The target is a DUF493 domain-containing protein.

Target sequence: MMSKGDELLDFPCDYMFKAVGPAAIDEQFQQRVIAAVRRVVDVPVDGVKLRESSGKAYLAVTVLVRLVNRDQLERIYAELRGLEGLKFLL

Starting minibinder: MKKIKTTIITDDELVDFIEDHPGYTAINEVSFDKGYVASLLKKKDGKYFKAYLISDNTILIELEVDEQ

The two are predicted to dock like this:
Amino acid sequence: MMSKGDELLDFPCDYMFKAVGPAAIDEQFQQRVIAAVRRVVDVPVDGVKLRESSGKAYLAVTVLVRLVNRDQLERIYAELRGLEGLKFLL
Amino acid sequence: MKKIKTTIITDDELVDFIEDHPGYTAINEVSFDKGYVASLLKKKDGKYFKAYLISDNTILIELEVDEQ
Repeated sequence: MMSKGDELLDFPCDYMFKAVGPAAIDEQFQQRVIAAVRRVVDVPVDGVKLRESSGKAYLAVTVLVRLVNRDQLERIYAELRGLEGLKFLL
Repeated sequence: MKKIKTTIITDDELVDFIEDHPGYTAINEVSFDKGYVASLLKKKDGKYFKAYLISDNTILIELEVDEQ
């Protein structure tokens, strides 16, 4: 059984957030993910990777950022969990 | 004891994995001890999977299944 703790993360660190949601362009999922992370930390343009599913229903948005403490990590997950249409968060 | 099926996928395969498992809904629960934990629930039986990011492009999936 996994437990929560700080032992596995040393701050500051580079951290990847992976959010999967609707691929339809009018949903603007990519923009909503980036905006959610930017409420907490800077998101460099080179830190975003996109992958559309083969069936084109879903888009994976990977955001690589520098985190300086656990509060930023937890705030970003809270922002991402609130996104409309979020299917999966890693 | 529940049966756990394990597999390793790449980062690029994650979105296809999610698309190919429409009966599972991730709860988006996160554990920082071993990476991410995502739970999938089927409406009737509560099955889930766990996903762990083990490198920049490699994800371990533990999928809970019943023998039917």

Every structure and every change in binding described here is computed, not measured.

The first variant makes the replacement D16E in the binder's helix, where Asp16 hydrogen-bonds to the target's Ser54 and its backbone. D16E appears to have no real effect on predicted binding. Glu16 keeps those bonds and rests against target Ser53 and Ser54, so the longer acid probably does the same job. The starting design remains the current lead.

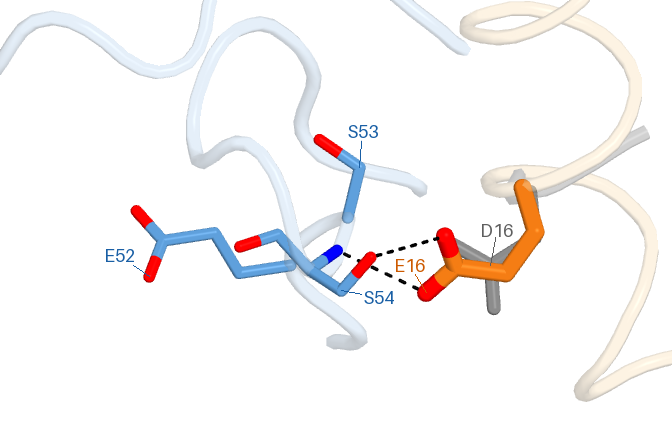
D16E beside target Glu52, Ser53 and Ser54, with the old side chain in gray, the new one in orange and target residues in blue. The close-ups each come from a single predicted structure, whose polar contacts are dashed; some don't hold up in repeat predictions, and the text doesn't count them.

Next come A26L and L53Q together. The binder's loop residue Ala26 only grazes target Lys87, while its strand residue Leu53 lies against target Lys18. The pair makes predicted binding stronger and is carried forward. Leu26 reaches target Leu86 and Phe88, Gln53 meets target Leu90, and the backbone of binder Tyr24 gains a hydrogen bond to Lys87. Leucine plausibly covers a greasy patch that alanine cannot, though neither replacement can be credited alone.

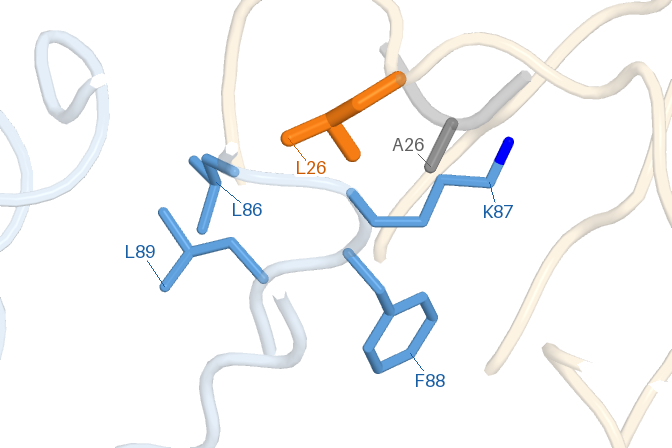
A26L with target Leu86, Lys87, Phe88 and Leu89.

S31T alters a binder strand residue with no lasting target contact. Against the target, it makes for an essentially unchanged binder in the prediction. Thr31 finds no stable partner either, which may be why its extra methyl matters so little. The current lead keeps serine.

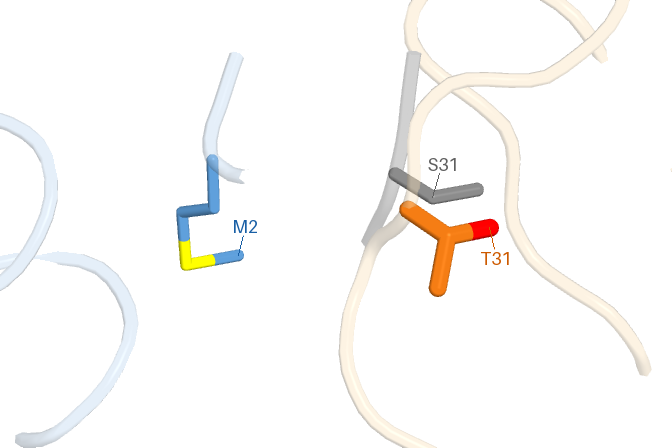
S31T with target Met2.

P22S replaces a loop proline of the binder that has no regular partner on the target. The prediction for this variant: it binds better, and becomes the current lead. Ser22 touches target Tyr58 and hydrogen-bonds through its own backbone to target Lys87, although binder Gln53 lets go of target Leu90. Removing the proline ring may free the loop to settle against the target.

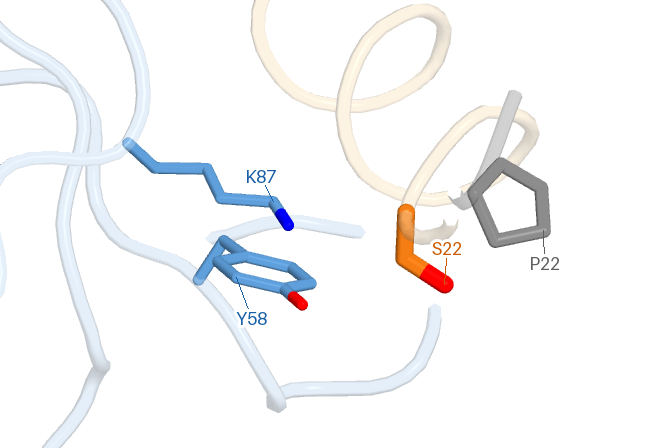
P22S with target Tyr58 and Lys87.

D56E lengthens an acid in a binder loop that touches target Met1. It appears to leave modelled binding about where it was. Glu56 touches target Met16 instead, perhaps trading one peripheral contact for another, and the replacement is not kept.

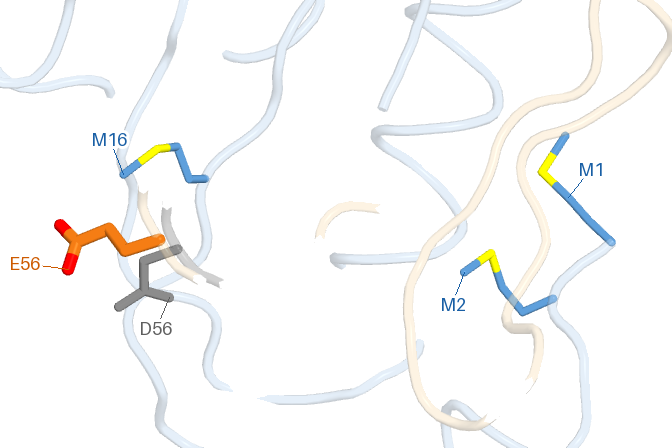
D56E with target Met1, Met2 and Met16.

M1G removes the side chain of the binder's first residue, which has no persistent contact with the target. This makes computed binding stronger, and Gly1 joins the current lead. The glycine does not engage the target either. Binder Phe32 picks up target Met2, but the contacts offer no clear explanation for the gain.

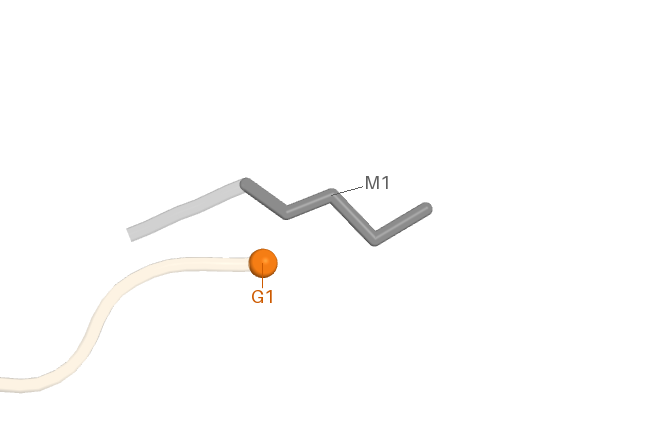
M1G, with no target residue near enough to draw.

E19T shortens a residue on the binder's helix. Glu19 hydrogen-bonds to target Ser53 and the backbones of Gly55 and Ala57, and lies against Tyr58. The replacement is predicted to make a worse binder, so Glu19 stays. Thr19 retains only the Tyr58 contact, probably because it is too short to reach into the target loop where the carboxylate accepts hydrogen bonds.

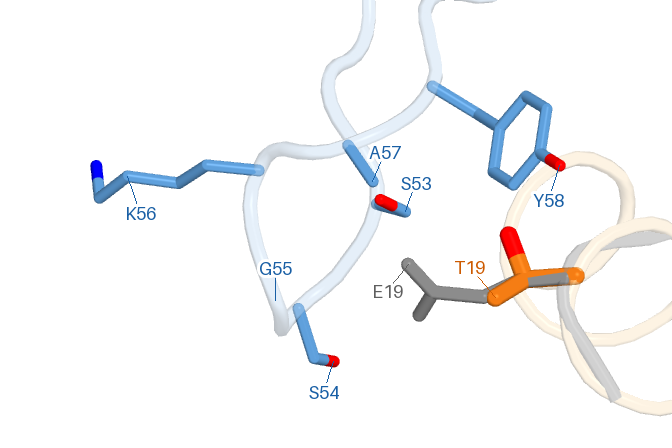
E19T with the target stretch from Ser53 to Tyr58.

Another variant combines I18V and F32N. On the binder's helix, Ile18 sits against target Val20, Lys87 and Phe88; on a binder strand, Phe32 touches target Met2. The computed verdict is that it binds worse, and both replacements are dropped. Val18 keeps the same partners, but Asn32 holds none, and binder Val30 loses target Tyr77 and Leu89, which binder Glu29 now touches. Reduced hydrophobic coverage at either site could be responsible.

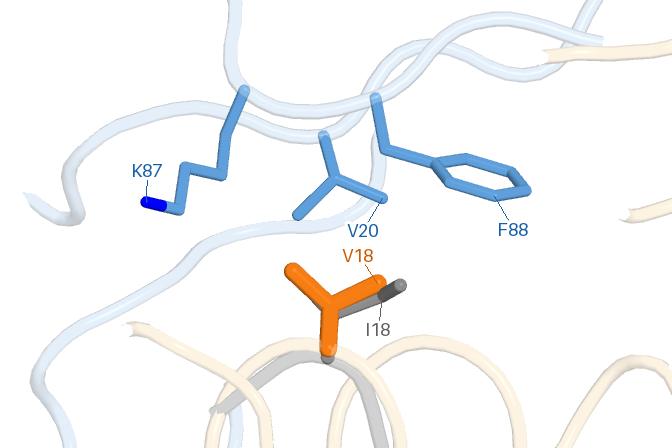
I18V with target Val20, Lys87 and Phe88.

D11S replaces the binder helix aspartate that forms a salt bridge with target Lys18. It appears to have little effect on predicted binding, and the current lead stands. Ser11 only brushes Lys18, but binder Leu14 and the backbone of binder Asp56 now contact that lysine. They may compensate, or the salt bridge may simply contribute little.

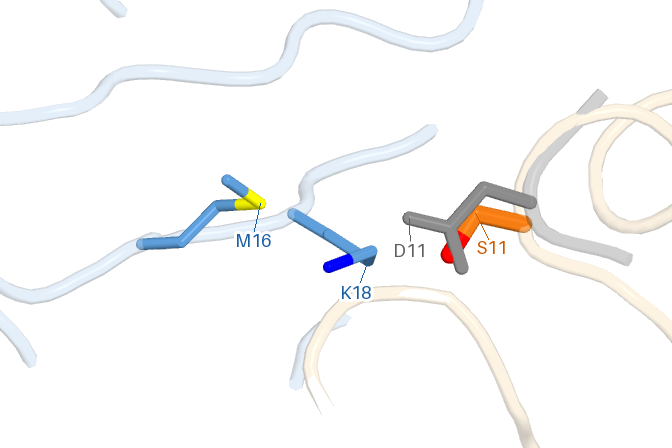
D11S with target Met16 and Lys18.

I18E changes the binder isoleucine that lies against target Val20, Lys87 and Phe88. It makes predicted binding much weaker and is discarded. Glu18 still touches Val20 and Lys87 but loses Phe88, and the backbones of binder Ser22 and Tyr24 both lose their bonds to Lys87. The likely problem is the cost of burying a charge among hydrophobic side chains, even with a lysine nearby.

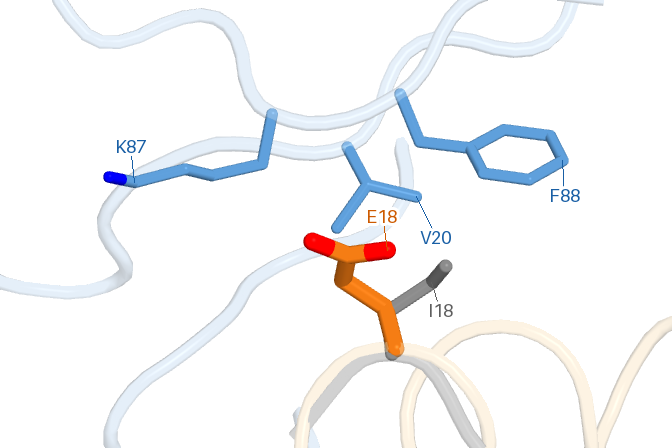
I18E with target Val20, Lys87 and Phe88.

D12E extends a binder helix residue that leans on target Arg51 and bonds to it through its own backbone. Against the target, the modelled result is a practically unchanged binder. Glu12 preserves both interactions, which seem indifferent to the extra length. Asp12 is retained.

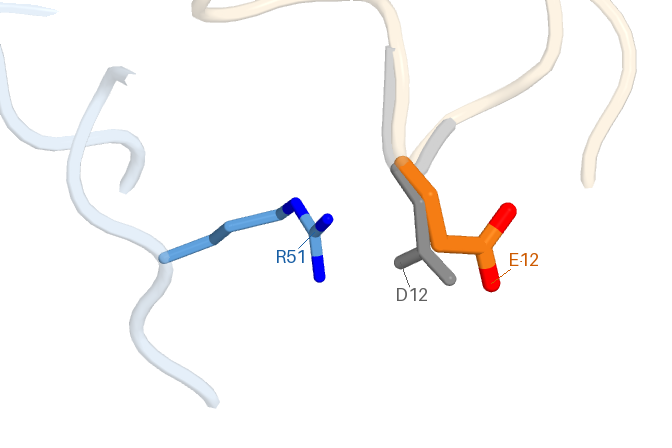
D12E with target Arg51.

V15Y puts an aromatic ring on the binder's helix, where Val15 nestles among target Arg51, Ser53, Tyr58, Leu59 and Ala60. The prediction here: it binds far worse, so valine stays. Tyr15 keeps Arg51 and Ala60 and reaches target Val20, but loses the rest, while binder Leu14 and Ile18 come away from Val20. The ring is probably too large for this hollow and disturbs how the helix sits.

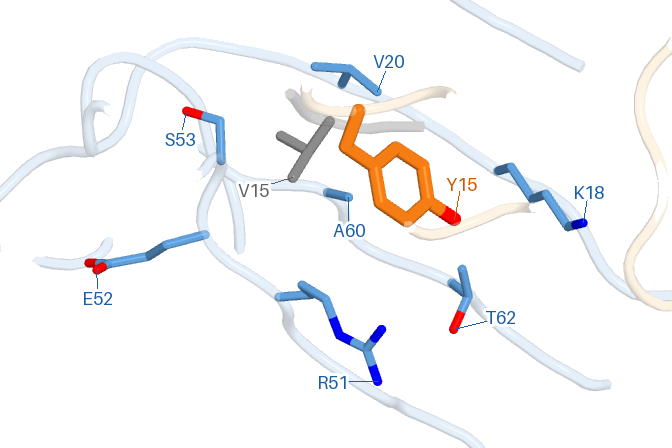
V15Y with target Lys18, Val20, Arg51, Glu52, Ser53, Ala60 and Thr62.

Y24R and S39G arrive together. The backbone of the binder's loop residue Tyr24 bonds to target Lys87, and its strand residue Ser39 bonds to the backbone of target Leu89. The pair appears to impair predicted binding and is set aside. Arg24 makes no lasting contact, and Gly39 merely skims target Phe88, Leu89 and Leu90. Either lost hydrogen bond might matter, even though the backbone of binder Gly23 now bonds to Lys87.

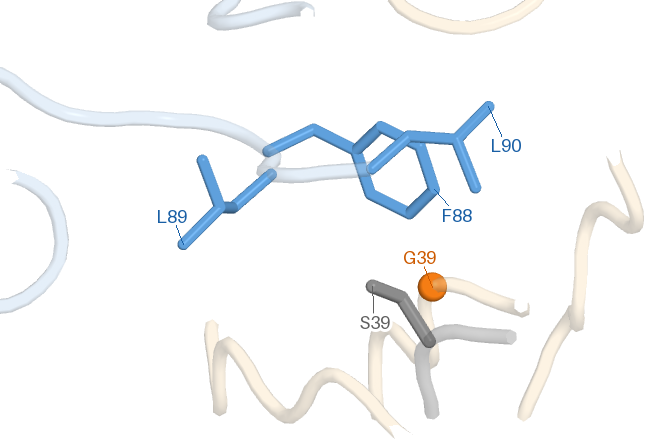
S39G with target Phe88, Leu89 and Leu90.

D16P and F32A change the binder's Asp16, hydrogen-bonded to target Ser54, and its Phe32, which touches target Met2. Together they make computed binding much weaker, and neither is kept. Pro16 loses Ser54, Ala32 only grazes target Asp6, and binder Val15 slips off target Arg51 and Leu59. Proline cannot replace the aspartate's hydrogen bonds and may distort the helix, but losing the aromatic ring could contribute too.

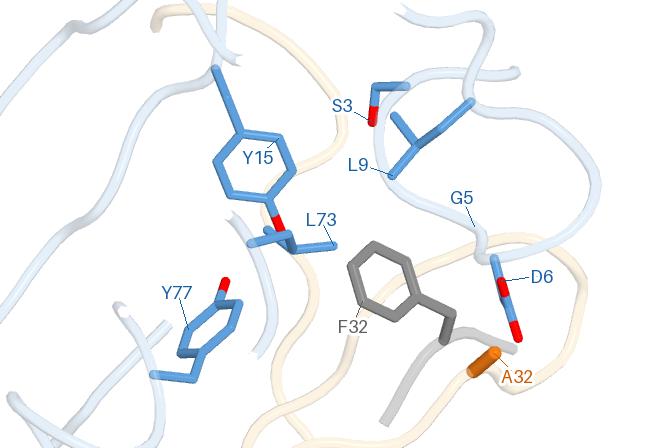
F32A with target Ser3, Gly5, Asp6, Leu9, Tyr15, Leu73 and Tyr77.

D16N is paired with I59V. Binder Asp16 bonds to target Ser54, while Ile59, on a binder strand, rests against target Leu90. The two are expected to make a similar binder, leaving the current lead in place. Asn16 keeps the hydrogen bonds and Val59 still reaches Leu90, suggesting that position 16 can do its job without a charge.

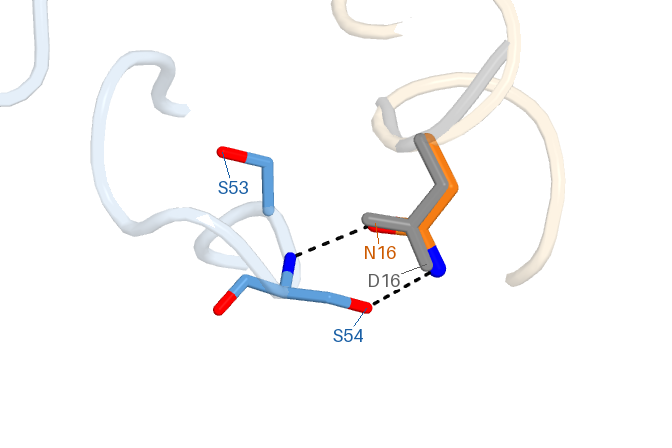
D16N with target Ser53 and Ser54.

Y24F removes the hydroxyl from binder Tyr24, whose backbone bonds to target Lys87. The computed result: it binds worse, and tyrosine stays. Phe24 keeps that bond, so the contacts do not explain the loss. The hydroxyl might help shape the binder's own loop, but that is conjecture.

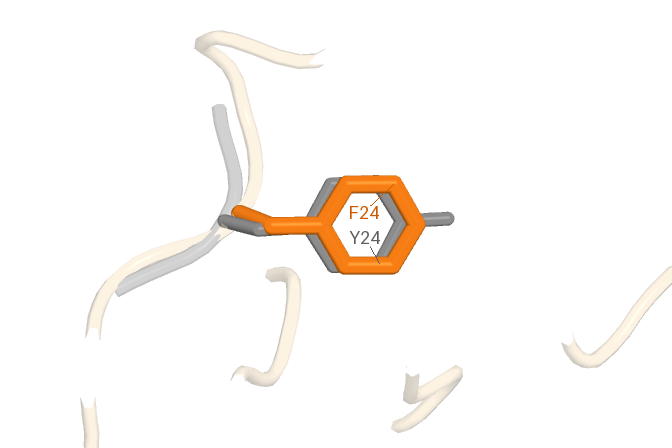
Y24F, with no target residue near enough to draw.

N28G removes a binder loop side chain that makes only glancing contact with target Arg81. It appears to improve predicted binding and enters the current lead. The backbone of Gly28 now hydrogen-bonds to Arg81, perhaps because glycine's flexibility lets the loop turn toward the arginine.

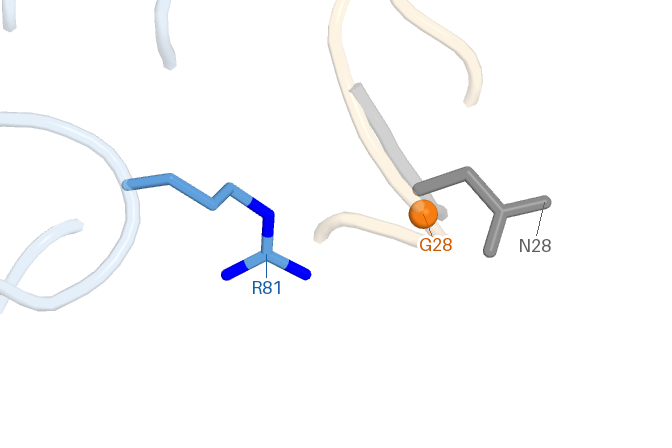
N28G with target Arg81.

The best design overall carries M1G, P22S, A26L, N28G and L53Q. It is predicted to bind far better than the starting design, with a confidently modelled interface.

Final sequence: GKKIKTTIITDDELVDFIEDHSGYTLIGEVSFDKGYVASLLKKKDGKYFKAYQISDNTILIELEVDEQ

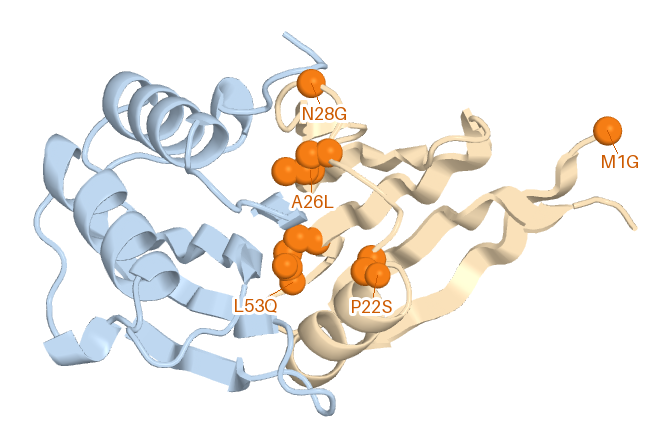
The whole final complex, with the target in pale blue, the binder in pale orange and side chains that differ from the start as orange spheres.

The predictions favor a binder whose helix fits closely against the target's strands. That means a compact hydrophobic residue such as valine at binder position 15, a hydrophobic one such as isoleucine at 18 against target Val20 and Phe88, and a glutamate at 19 to reach the target loop from Ser53 to Ala57. Binder position 16 suits a hydrogen-bonding partner for target Ser54, whether aspartate, glutamate or asparagine. Positions 11 and 12 on the binder also have some latitude, accepting serine and glutamate respectively.

Beyond the helix, the predictions favor a binder loop that offers its backbone to target Lys87 and Arg81, with serine at 22, tyrosine at 24 and glycine at 28. Binder Leu26 covers target Leu86 and Phe88, though its benefit is seen only alongside Gln53, which ends up hydrogen-bonded to target Lys18. Glycine at binder position 1 is favored for no evident reason.

The clearest things to avoid in the binder are a bulky ring at 15 and a negative charge at 18, followed by a short side chain at 19 and phenylalanine at 24. Proline at 16, glycine at 39, valine at 18 and loss of the ring at 32 also deserve caution, though each is predicted to weaken binding only as part of a pair and is untested alone.